# Reading an antibody interface against a RelE/ParE family toxin

The starting design is an antibody Fv set against a type II toxin-antitoxin system RelE/ParE family toxin from Sphingobacteriaceae.

Target: MFNIHLLTAAEDEFSAAYDWYQNQQSELDNKFYHEISHYLSIIEINLYQFPVKYSEEFRSASINTFPFLIIYWIDEINQTVLVASIFHTSRDPKYF

Starting design: VH: EVKLVESGGGLVAPGGSLKLSCAASGFRVIVYRMSWVRQTPEKRLEWVAYISVFIGSSYYPDTVKGRFTISRDNAKNTLYLQMSSLKSEDTAIYYCIRRSKEGSYWGQGTTLTVSS VL: DVLMTQTPLSLPVSLGDQASISCRSSQTVESEFTENAVEWYLQKPGQSPKLLIYRASKRFSGVPDRFSGSGSGTDFTLKISRVEAEDLGVYYCFQYVNSISTFGGGTKLEIK

Computed backbone of the complex, before any changes:
């Protein structure tokens, strides 16, 4: 079974987005939290479910209810899913 | 306003156990990466525990691995450090830290003394 | 493990002098998704460390512009353009590549 490891960039992007939604409307922050957590659980169960995008290494899970992507790759050697970004879709993807 | 208040420090005999608490306000502990850092009597700063967001994957340096456990209680908005098999070299001021790419927030610290 | 070697250990200055503190890591503190994961702290007696600089070069809120950070990869520098009495204390560098973090040994900035 693979472990999920969030890189610090993904952790920080999540924290910033959570705080932004908390300031917008009651309950949006918790909905955002639960939706991201739900997609991470889907990835954990089915590593290859989401399509490869950029450089054939990175996979992208599109969040249906929020304008975010979860960008990850699979480290087969260490049996780890590396979450590189929780990326707002209005930003320009430069390196992935 | 972000605040972090550590508590639970004290005097413990070698081989003993102690649990530190860090009460957080102004943010939720589950949505920020958090850590514990200690400052020894020699003024050295040492990281001793890290906990990620969500699933709460935790990481430790070899000096404390297997003896220290970081955890959090989301309902109480509190971070913990469970310490066991304490040694004299664990004597330090322990700081709770909320970390982000835009800076880190530190508590005021709580002191652990391990002495016979 | 990433080692942070901080120099000098003690830096005597006169008020108004420029001060420069160096920190060298044993490995690059960059990854594809984390840039310049280095922070600088000042600790005054009886206080917890206070953040000055994050991401190697960005001043934290409320930090005077006489403080500047620079560097990348393995070599990082903190500069104080004109030292004031409130700047005296011990400075630490700190890195956090991924989830592993380490501190430099500290530099005491003190009056000659």
């Amino acid at each position: 079974m693979f472990n999920i490891h969030l890189l610090t960039a993904a952790e920080d992007e999540f924290s910033a987005a959570y705080d932004w939604y908390q300031n917008q409307q009651s309950e949006l922050d918790n909905k955002f939290y639960h939706e991201i957590s739900h997609y991470l659980s889907i990835i954990e169960i089915n590593l290859y479910q989401f399509p490869v995008k950029y450089s054939e290494e990175f996979r992208s899970a599109s969040i249906n209810t929020f304008p975010f992507l979860i960008i990850y790759w699979i480290d087969e050697i260490n049996q780890t899913v590396l979450v590189a970004s929780i990326f707002h879709t209005s930003r320009d993807p430069k390196y992935f | 306003e972000v605040k972090l208040v550590e508590s639970g420090g004290g005097l413990v005999a070698p081989g003993g156990s102690l649990k530190l608490s860090c009460a957080a306000s102004g943010f939720r502990v589950i949505v920020y990466r958090m850590s514990w850092v200690r400052q020894t009597p020699e003024k050295r700063l040492e990281w001793v525990a890290y906990i990620s967001v969500f699933i709460g994957s935790s990481y430790y340096p070899d000096t404390v691995k297997g003896r220290f456990t970081i955890s959090r209680d989301n309902a109480k908005n509190t971070l913990y450090l469970q310490m066991s098999s304490l040694k004299s070299e664990d004597t330090a001021i322990y700081y709770c830290i909320r970390r982000s790419k835009e800076g880190s927030y530190w508590g005021q610290g709580t002191t652990l003394t391990v002495s016979s | 493990d990433v080692l942070m070697t901080q120099t000098p250990l003690s830096l005597p200055v006169s008020l108004g002098d420029q001060a420069s503190i160096s920190c060298r890591s044993s490995q690059t503190v960059e990854s594809e998704f984390t840039e310049n994961a280095v922070e600088w702290y000042l600790q005054k007696p009886g206080q917890s460390p206070k953040l000055l600089i994050y991401r190697a070069s960005k001043r934290f809120s409320g930090v005077p512009d006489r403080f500047s950070g620079s560097g990348s990869g393995t070599d990082f520098t903190l500069k104080i353009s004109r030292v004031e009495a409130e700047d005296l204390g011990v400075y630490y560098c700190f890195q956090y590549v991924n989830s592993i973090s380490t501190f430099g040994g500290g530099t005491k900035l003190e009056i000659k």

Binder residues carry HC (heavy chain) or LC (light chain) and are numbered sequentially along each chain; unprefixed residues are the target's. The heavy chain lies along the helix bearing T8, E11, D12, S15 and D19, with HC F54 reaching toward a second helix. The light chain touches T8 and the nearby sheet.

All structures and outcomes here come from computer prediction, with no experiment behind them. Each round mutates the baseline, the best design so far, and is compared with it.

## The acidic helix face and the neighboring sheet

Q: In round 1, what does HC R33→H / HC S100→D do?

A: It scores far below the baseline, with no reliable pose. HC R33, in CDR-H1, formed salt bridges with E11 and D12, and HC S100 grazed D12. Removing a positive charge and adding a negative one probably suits this acidic patch poorly.

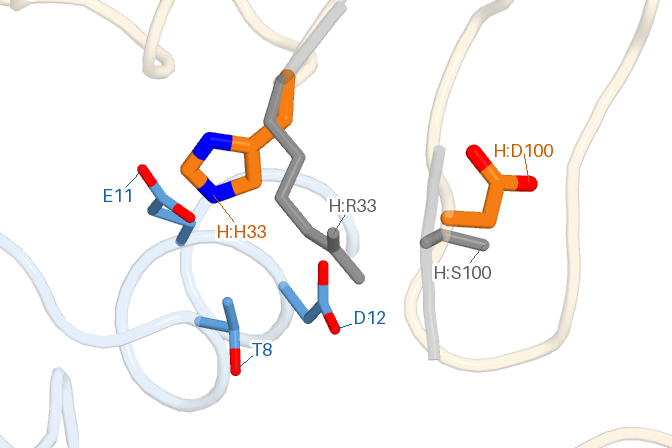
HC R33→H / HC S100→D overlaid on the earlier pose near T8, E11 and D12, with old side chains gray, new ones orange and target residues blue. Only one of the repeated predictions is pictured each time, with dashes for its possible hydrogen bonds; the description keeps to bonds found in a majority of the models.

Q: How does round 2, HC Y32→K / LC F33→I, fare?

A: It is predicted to be harmful. The lysine trades tyrosine's packing and hydrogen bond with D19 for a salt bridge. In CDR-L1, phenylalanine covered L7, F58, W73 and A84, while isoleucine reaches only W73. Either lost ring could be responsible.

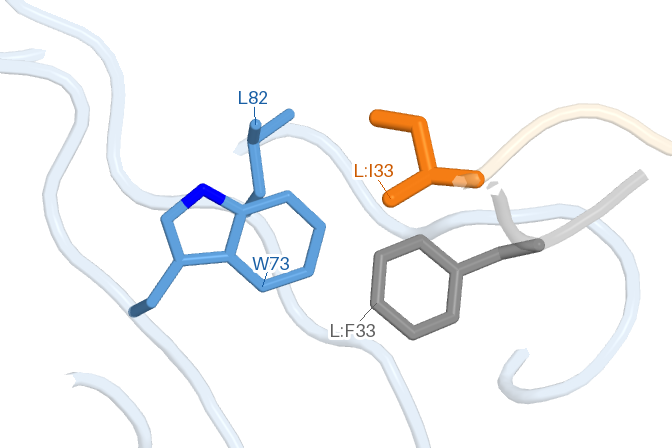
LC F33→I near W73 and L82, with the old binder overlaid on the new pose.

Q: What about HC R33→D / LC F33→G in round 3?

A: The pair scores far below the baseline, and the pose changes. Aspartate makes no stable contact, plausibly repelled by E11 and D12, and glycine has no side chain to cover the hydrophobic patch.

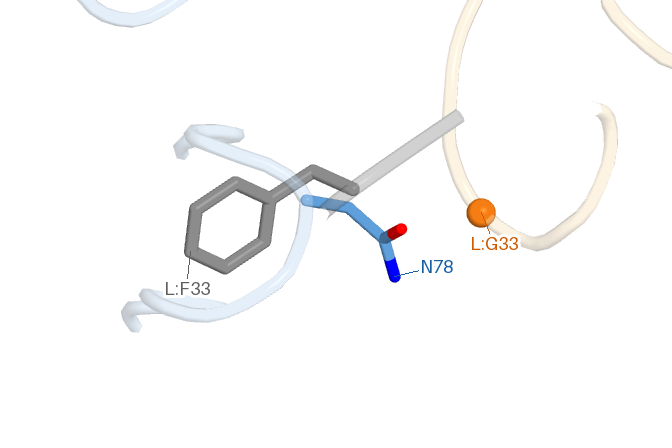
LC F33→G near N78, with the old binder overlaid on the new pose.

Q: Round 4 tries HC S100→G / LC Y96→R. What follows?

A: It scores above the baseline and replaces it. In CDR-L3, the tyrosine had no stable contact; arginine packs on T8, hydrogen-bonds to it through the backbone and forms a salt bridge with D12. HC R33 gives up D12 but keeps E11, so each acid has its own arginine. The glycine only grazes D12, making arginine the likelier contributor, though neither is tested alone.

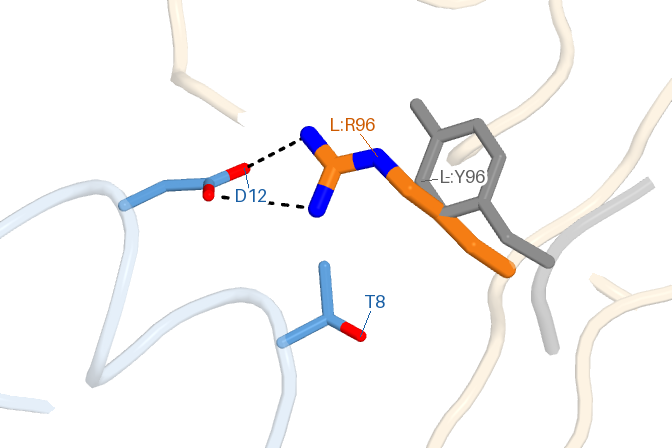
LC Y96→R beside T8 and D12.

## The groove between the helices and its surroundings

Q: What happens with HC R33→N / HC F54→K in round 5?

A: This is predicted to be very harmful, leaving no reliable pose. Asparagine cannot replace the salt bridge to E11. Lysine puts a charge where HC F54, in CDR-H2, filled the largely hydrophobic groove of L6, F14, Y33, I36, S37 and L40.

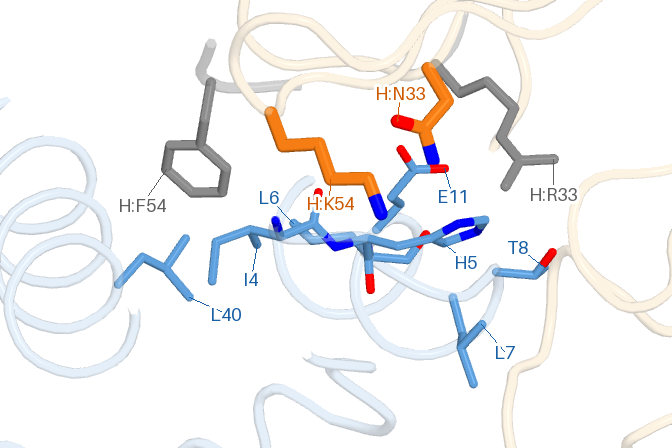
HC R33→N / HC F54→K overlaid on the earlier pose near L6, T8, E11 and L40.

Q: Where does round 6, HC F54→I / HC K101→R, land?

A: It scores above the baseline and is carried forward. Isoleucine keeps all those groove contacts except L6, while HC V53 gains a backbone hydrogen bond to E11 and HC I55 packs on I4. A smaller residue may let the loop settle better. In CDR-H3, arginine packs on D12 as lysine did, and the credit cannot be divided.

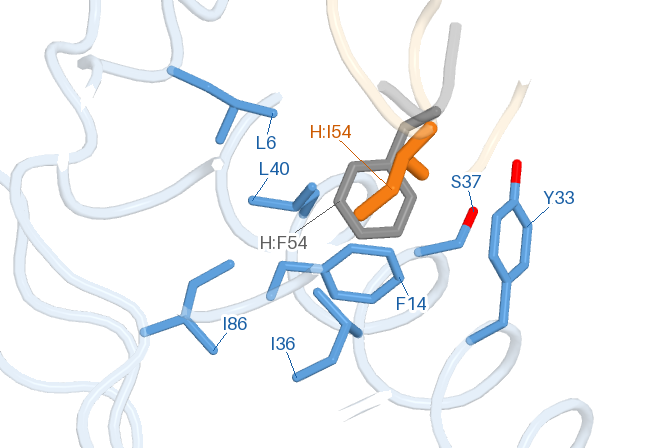
HC F54→I among L6, F14, Y33, I36, S37 and L40.

Q: Round 7 brings HC Y32→N / LC T34→I. With what result?

A: It scores far below the baseline. Tyrosine packed on S15 and D19 and hydrogen-bonded to D19; the shorter asparagine merely brushes S15. HC R33 also switches its salt bridge from E11 to D12. LC position 34 has no stable contact either way, which points toward the lost tyrosine.

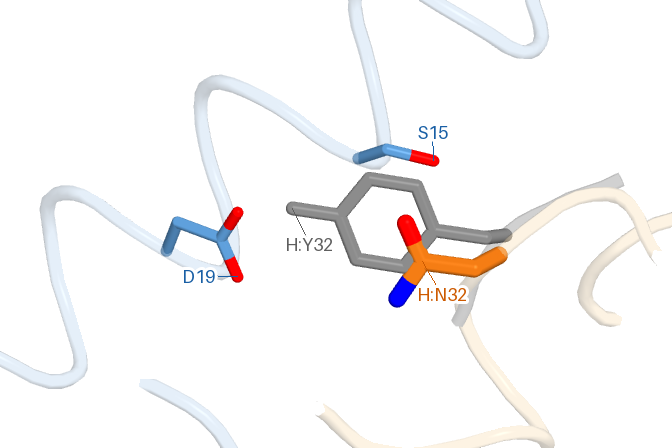
HC Y32→N beside S15 and D19.

Q: How does HC I54→V / HC I55→H compare in round 8?

A: It is predicted to be harmless but is not kept. Valine loses Y33 and I36 while holding F14, S37 and L40. Histidine keeps I4 and exchanges L6 for L40. The groove seems to tolerate a smaller nonpolar residue.

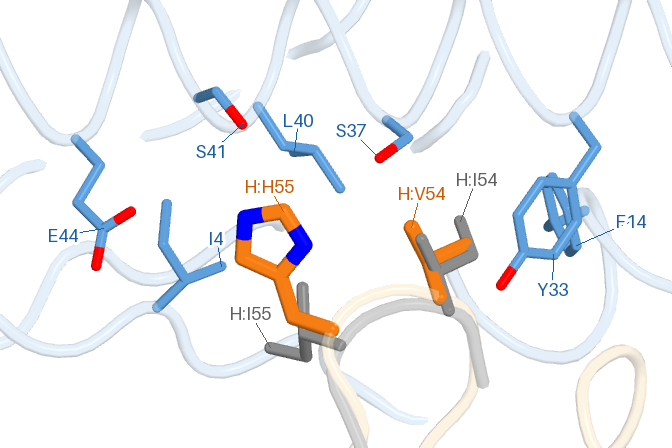
HC I54→V / HC I55→H near I4, F14, Y33, S37 and L40.

Q: And HC I54→R / LC E32→F in round 9?

A: The variant falls far below the baseline and has no reliable pose. Burying a charge in the groove is the likely problem, as with lysine earlier, though replacing LC E32, which packed on F58 and Y95, may contribute.

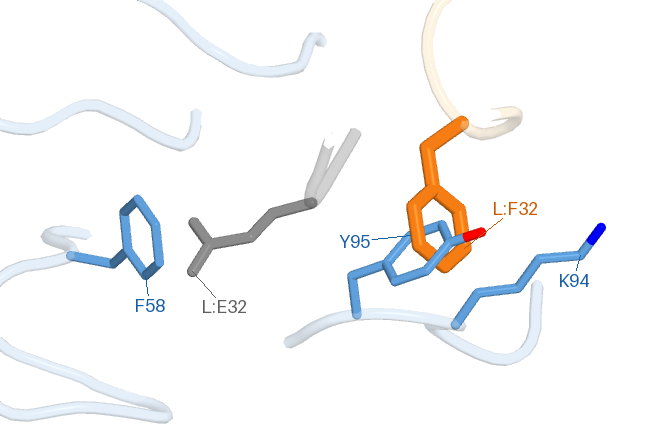
LC E32→F overlaid on the earlier pose near F58, K94 and Y95.

## The rim of the interface

Q: What does LC F33→Y / LC V97→T do in round 10?

A: It scores level with the baseline, which stays. Tyrosine keeps F58 and A84 and gains W73, while losing I71, S85 and F96, so either ring appears adequate. Threonine preserves valine's hydrogen bond to T8, which uses the backbone.

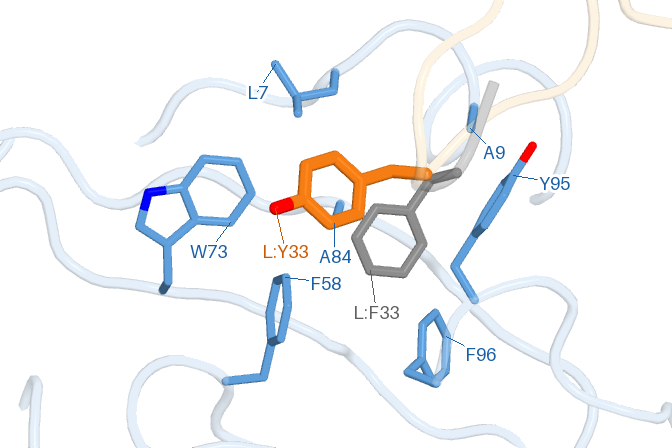
LC F33→Y near F58, W73, A84 and F96.

Q: Round 11 tests HC V31→W / LC E32→W. How does it do?

A: It is predicted to be harmful. HC W31 keeps the backbone hydrogen bond to S15 and adds packing on F14 and Y33, but LC W32 loses Y95 and HC R28 loses its hydrogen bond to Y18. The added bulk may disturb neighboring contacts.

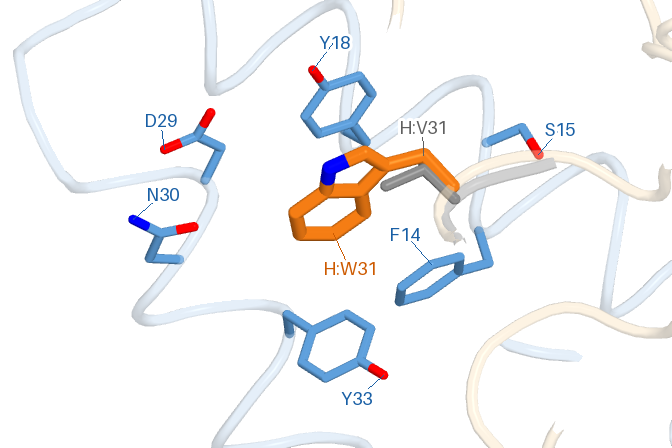
HC V31→W near F14, S15, Y18 and Y33.

Q: What comes of HC R28→E / LC T34→S in round 12?

A: The pair is predicted to be harmless, and the baseline stands. Arginine hydrogen-bonded to Y18 and N30; glutamate keeps the Y18 bond, suggesting that charge matters little here. Serine only skims A9, where threonine had no stable contact.

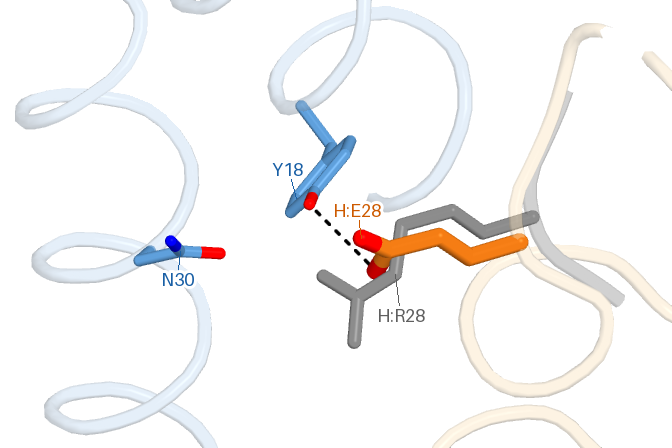
HC R28→E beside Y18 and N30.

## Along the helix from T8 to D19

Q: How does round 13, HC R33→G / LC V97→S, turn out?

A: It scores below the baseline. Glycine loses arginine's hydrogen bond to T8 and salt bridge with E11, while serine retains the backbone bond to T8. HC Y50 now packs on and hydrogen-bonds to E11, perhaps softening the loss.

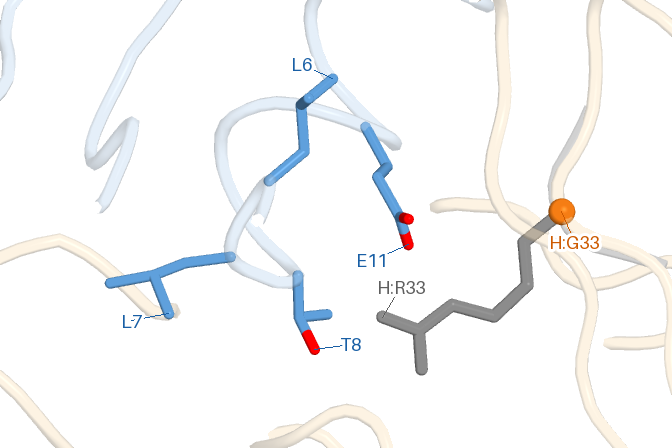
HC R33→G near T8 and E11.

Q: What about HC R33→L / LC S31→M in round 14?

A: This is predicted to be very harmful. Leucine packs on E11 but cannot pair with its charge, and LC R96 and LC V97 lose their backbone bonds to T8. Methionine gives up only serine's faint contact with Y95, so the arginine is the likelier loss.

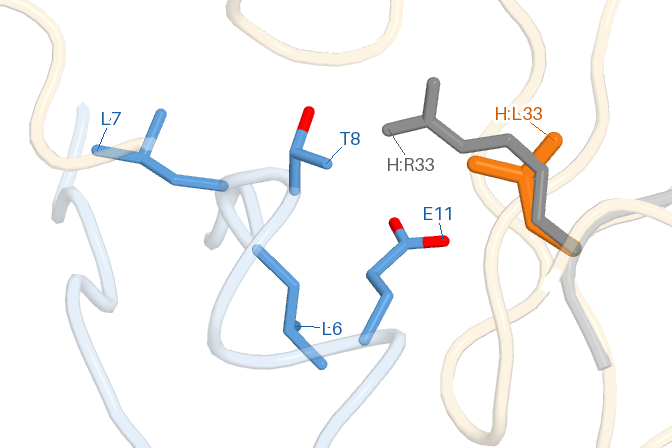
HC R33→L near T8 and E11.

Q: Round 15 makes HC V53→A / HC I54→L. What is the effect?

A: It ties with the baseline and is not adopted. Alanine loses F14 but keeps its packing and backbone bond to E11. Leucine covers the same groove residues as isoleucine and adds a backbone hydrogen bond to Y33, again suggesting latitude among aliphatic side chains.

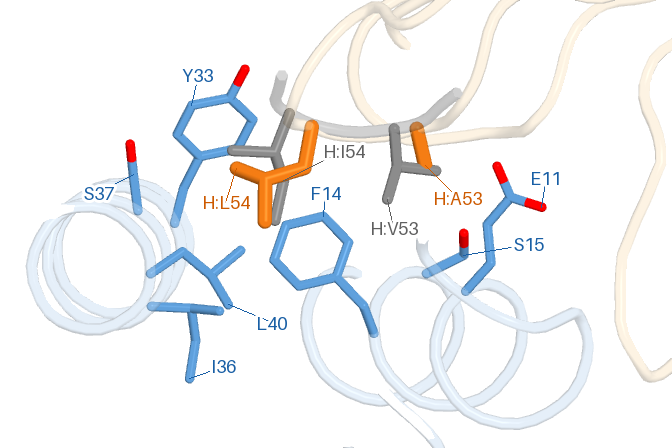
HC V53→A / HC I54→L near E11, F14, Y33, I36 and L40.

Q: Where does HC Y50→N / LC R96→K place in round 16?

A: It scores below the baseline. Lysine keeps the backbone bond to T8 but not the salt bridge with D12, so arginine's reach and shape may matter beyond its charge. Asparagine also loses tyrosine's light contact with H5 and E11.

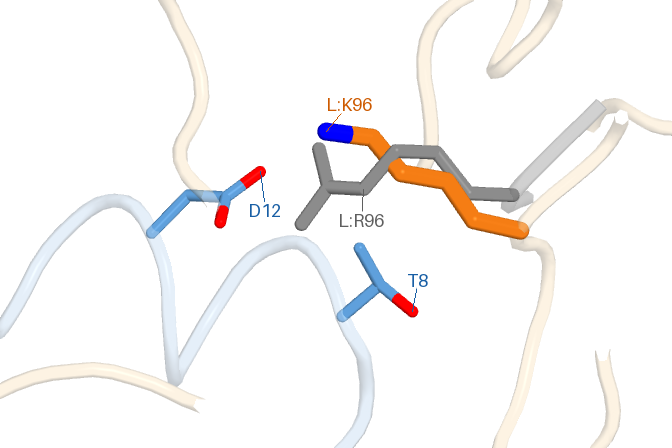
LC R96→K beside T8 and D12.

Q: In round 17, what does HC R28→I / HC Y59→L do?

A: It is predicted to be harmful. Isoleucine packs on Y18 but cannot make arginine's side-chain hydrogen bonds, and leucine loses tyrosine's packing on H5. HC R33 also lets go of T8. Either mutation could account for the drop.

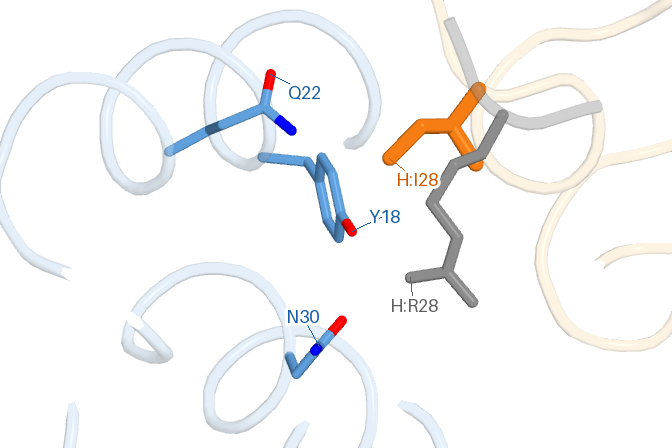
HC R28→I near Y18, Q22 and N30.

Q: How does HC V31→L / HC Y32→I fare in round 18?

A: It scores far below the baseline. Leucine keeps the backbone bond to S15 and adds F14 and Y33, but isoleucine holds only S15 and loses D19. As with asparagine at this position, failing to reach D19 is a plausible cause.

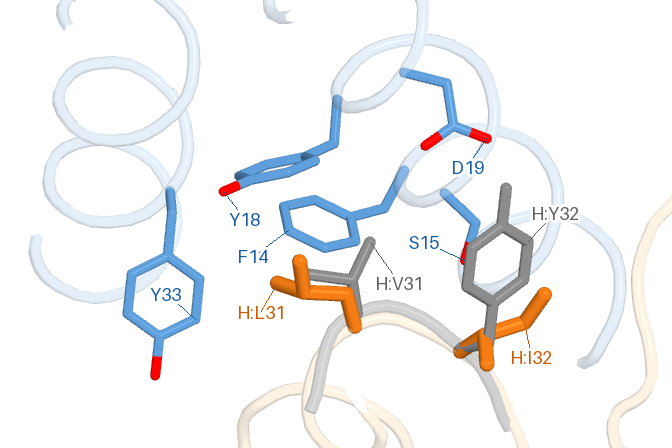
HC V31→L / HC Y32→I near F14, S15, Y18, D19 and Y33.

## The whole interface

The best design comes from round 6 and carries HC F54→I / HC S100→G / HC K101→R / LC Y96→R. It scores far above the start, with a confidently predicted interface.

Final design: VH: EVKLVESGGGLVAPGGSLKLSCAASGFRVIVYRMSWVRQTPEKRLEWVAYISVIIGSSYYPDTVKGRFTISRDNAKNTLYLQMSSLKSEDTAIYYCIRRGREGSYWGQGTTLTVSS VL: DVLMTQTPLSLPVSLGDQASISCRSSQTVESEFTENAVEWYLQKPGQSPKLLIYRASKRFSGVPDRFSGSGSGTDFTLKISRVEAEDLGVYYCFQRVNSISTFGGGTKLEIK

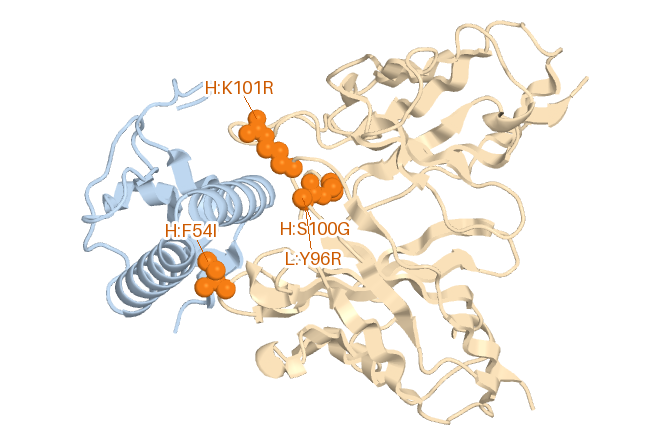
The final complex, with the target pale blue, the binder pale orange and side chains that differ from the start as orange spheres.

Because mutations come in pairs, preferences at single positions are inferences. The predictions favor arginine at HC 33 for T8 and E11, another at LC 96 for D12, and tyrosine at HC 32 to span S15 and D19. They favor an aliphatic residue at HC 54 for the groove around F14 and L40, where isoleucine, leucine and valine all serve, and an aromatic ring at LC 33 against F58 and A84.

HC 28 appears to accept either charge while it hydrogen-bonds to Y18, and LC 97, which binds through its backbone, tolerates threonine. The predictions argue against positive charge in the groove, new acids beside E11 and D12, replacing HC R33 or HC Y32, shrinking LC F33, and enlarging HC V31 just to add contacts.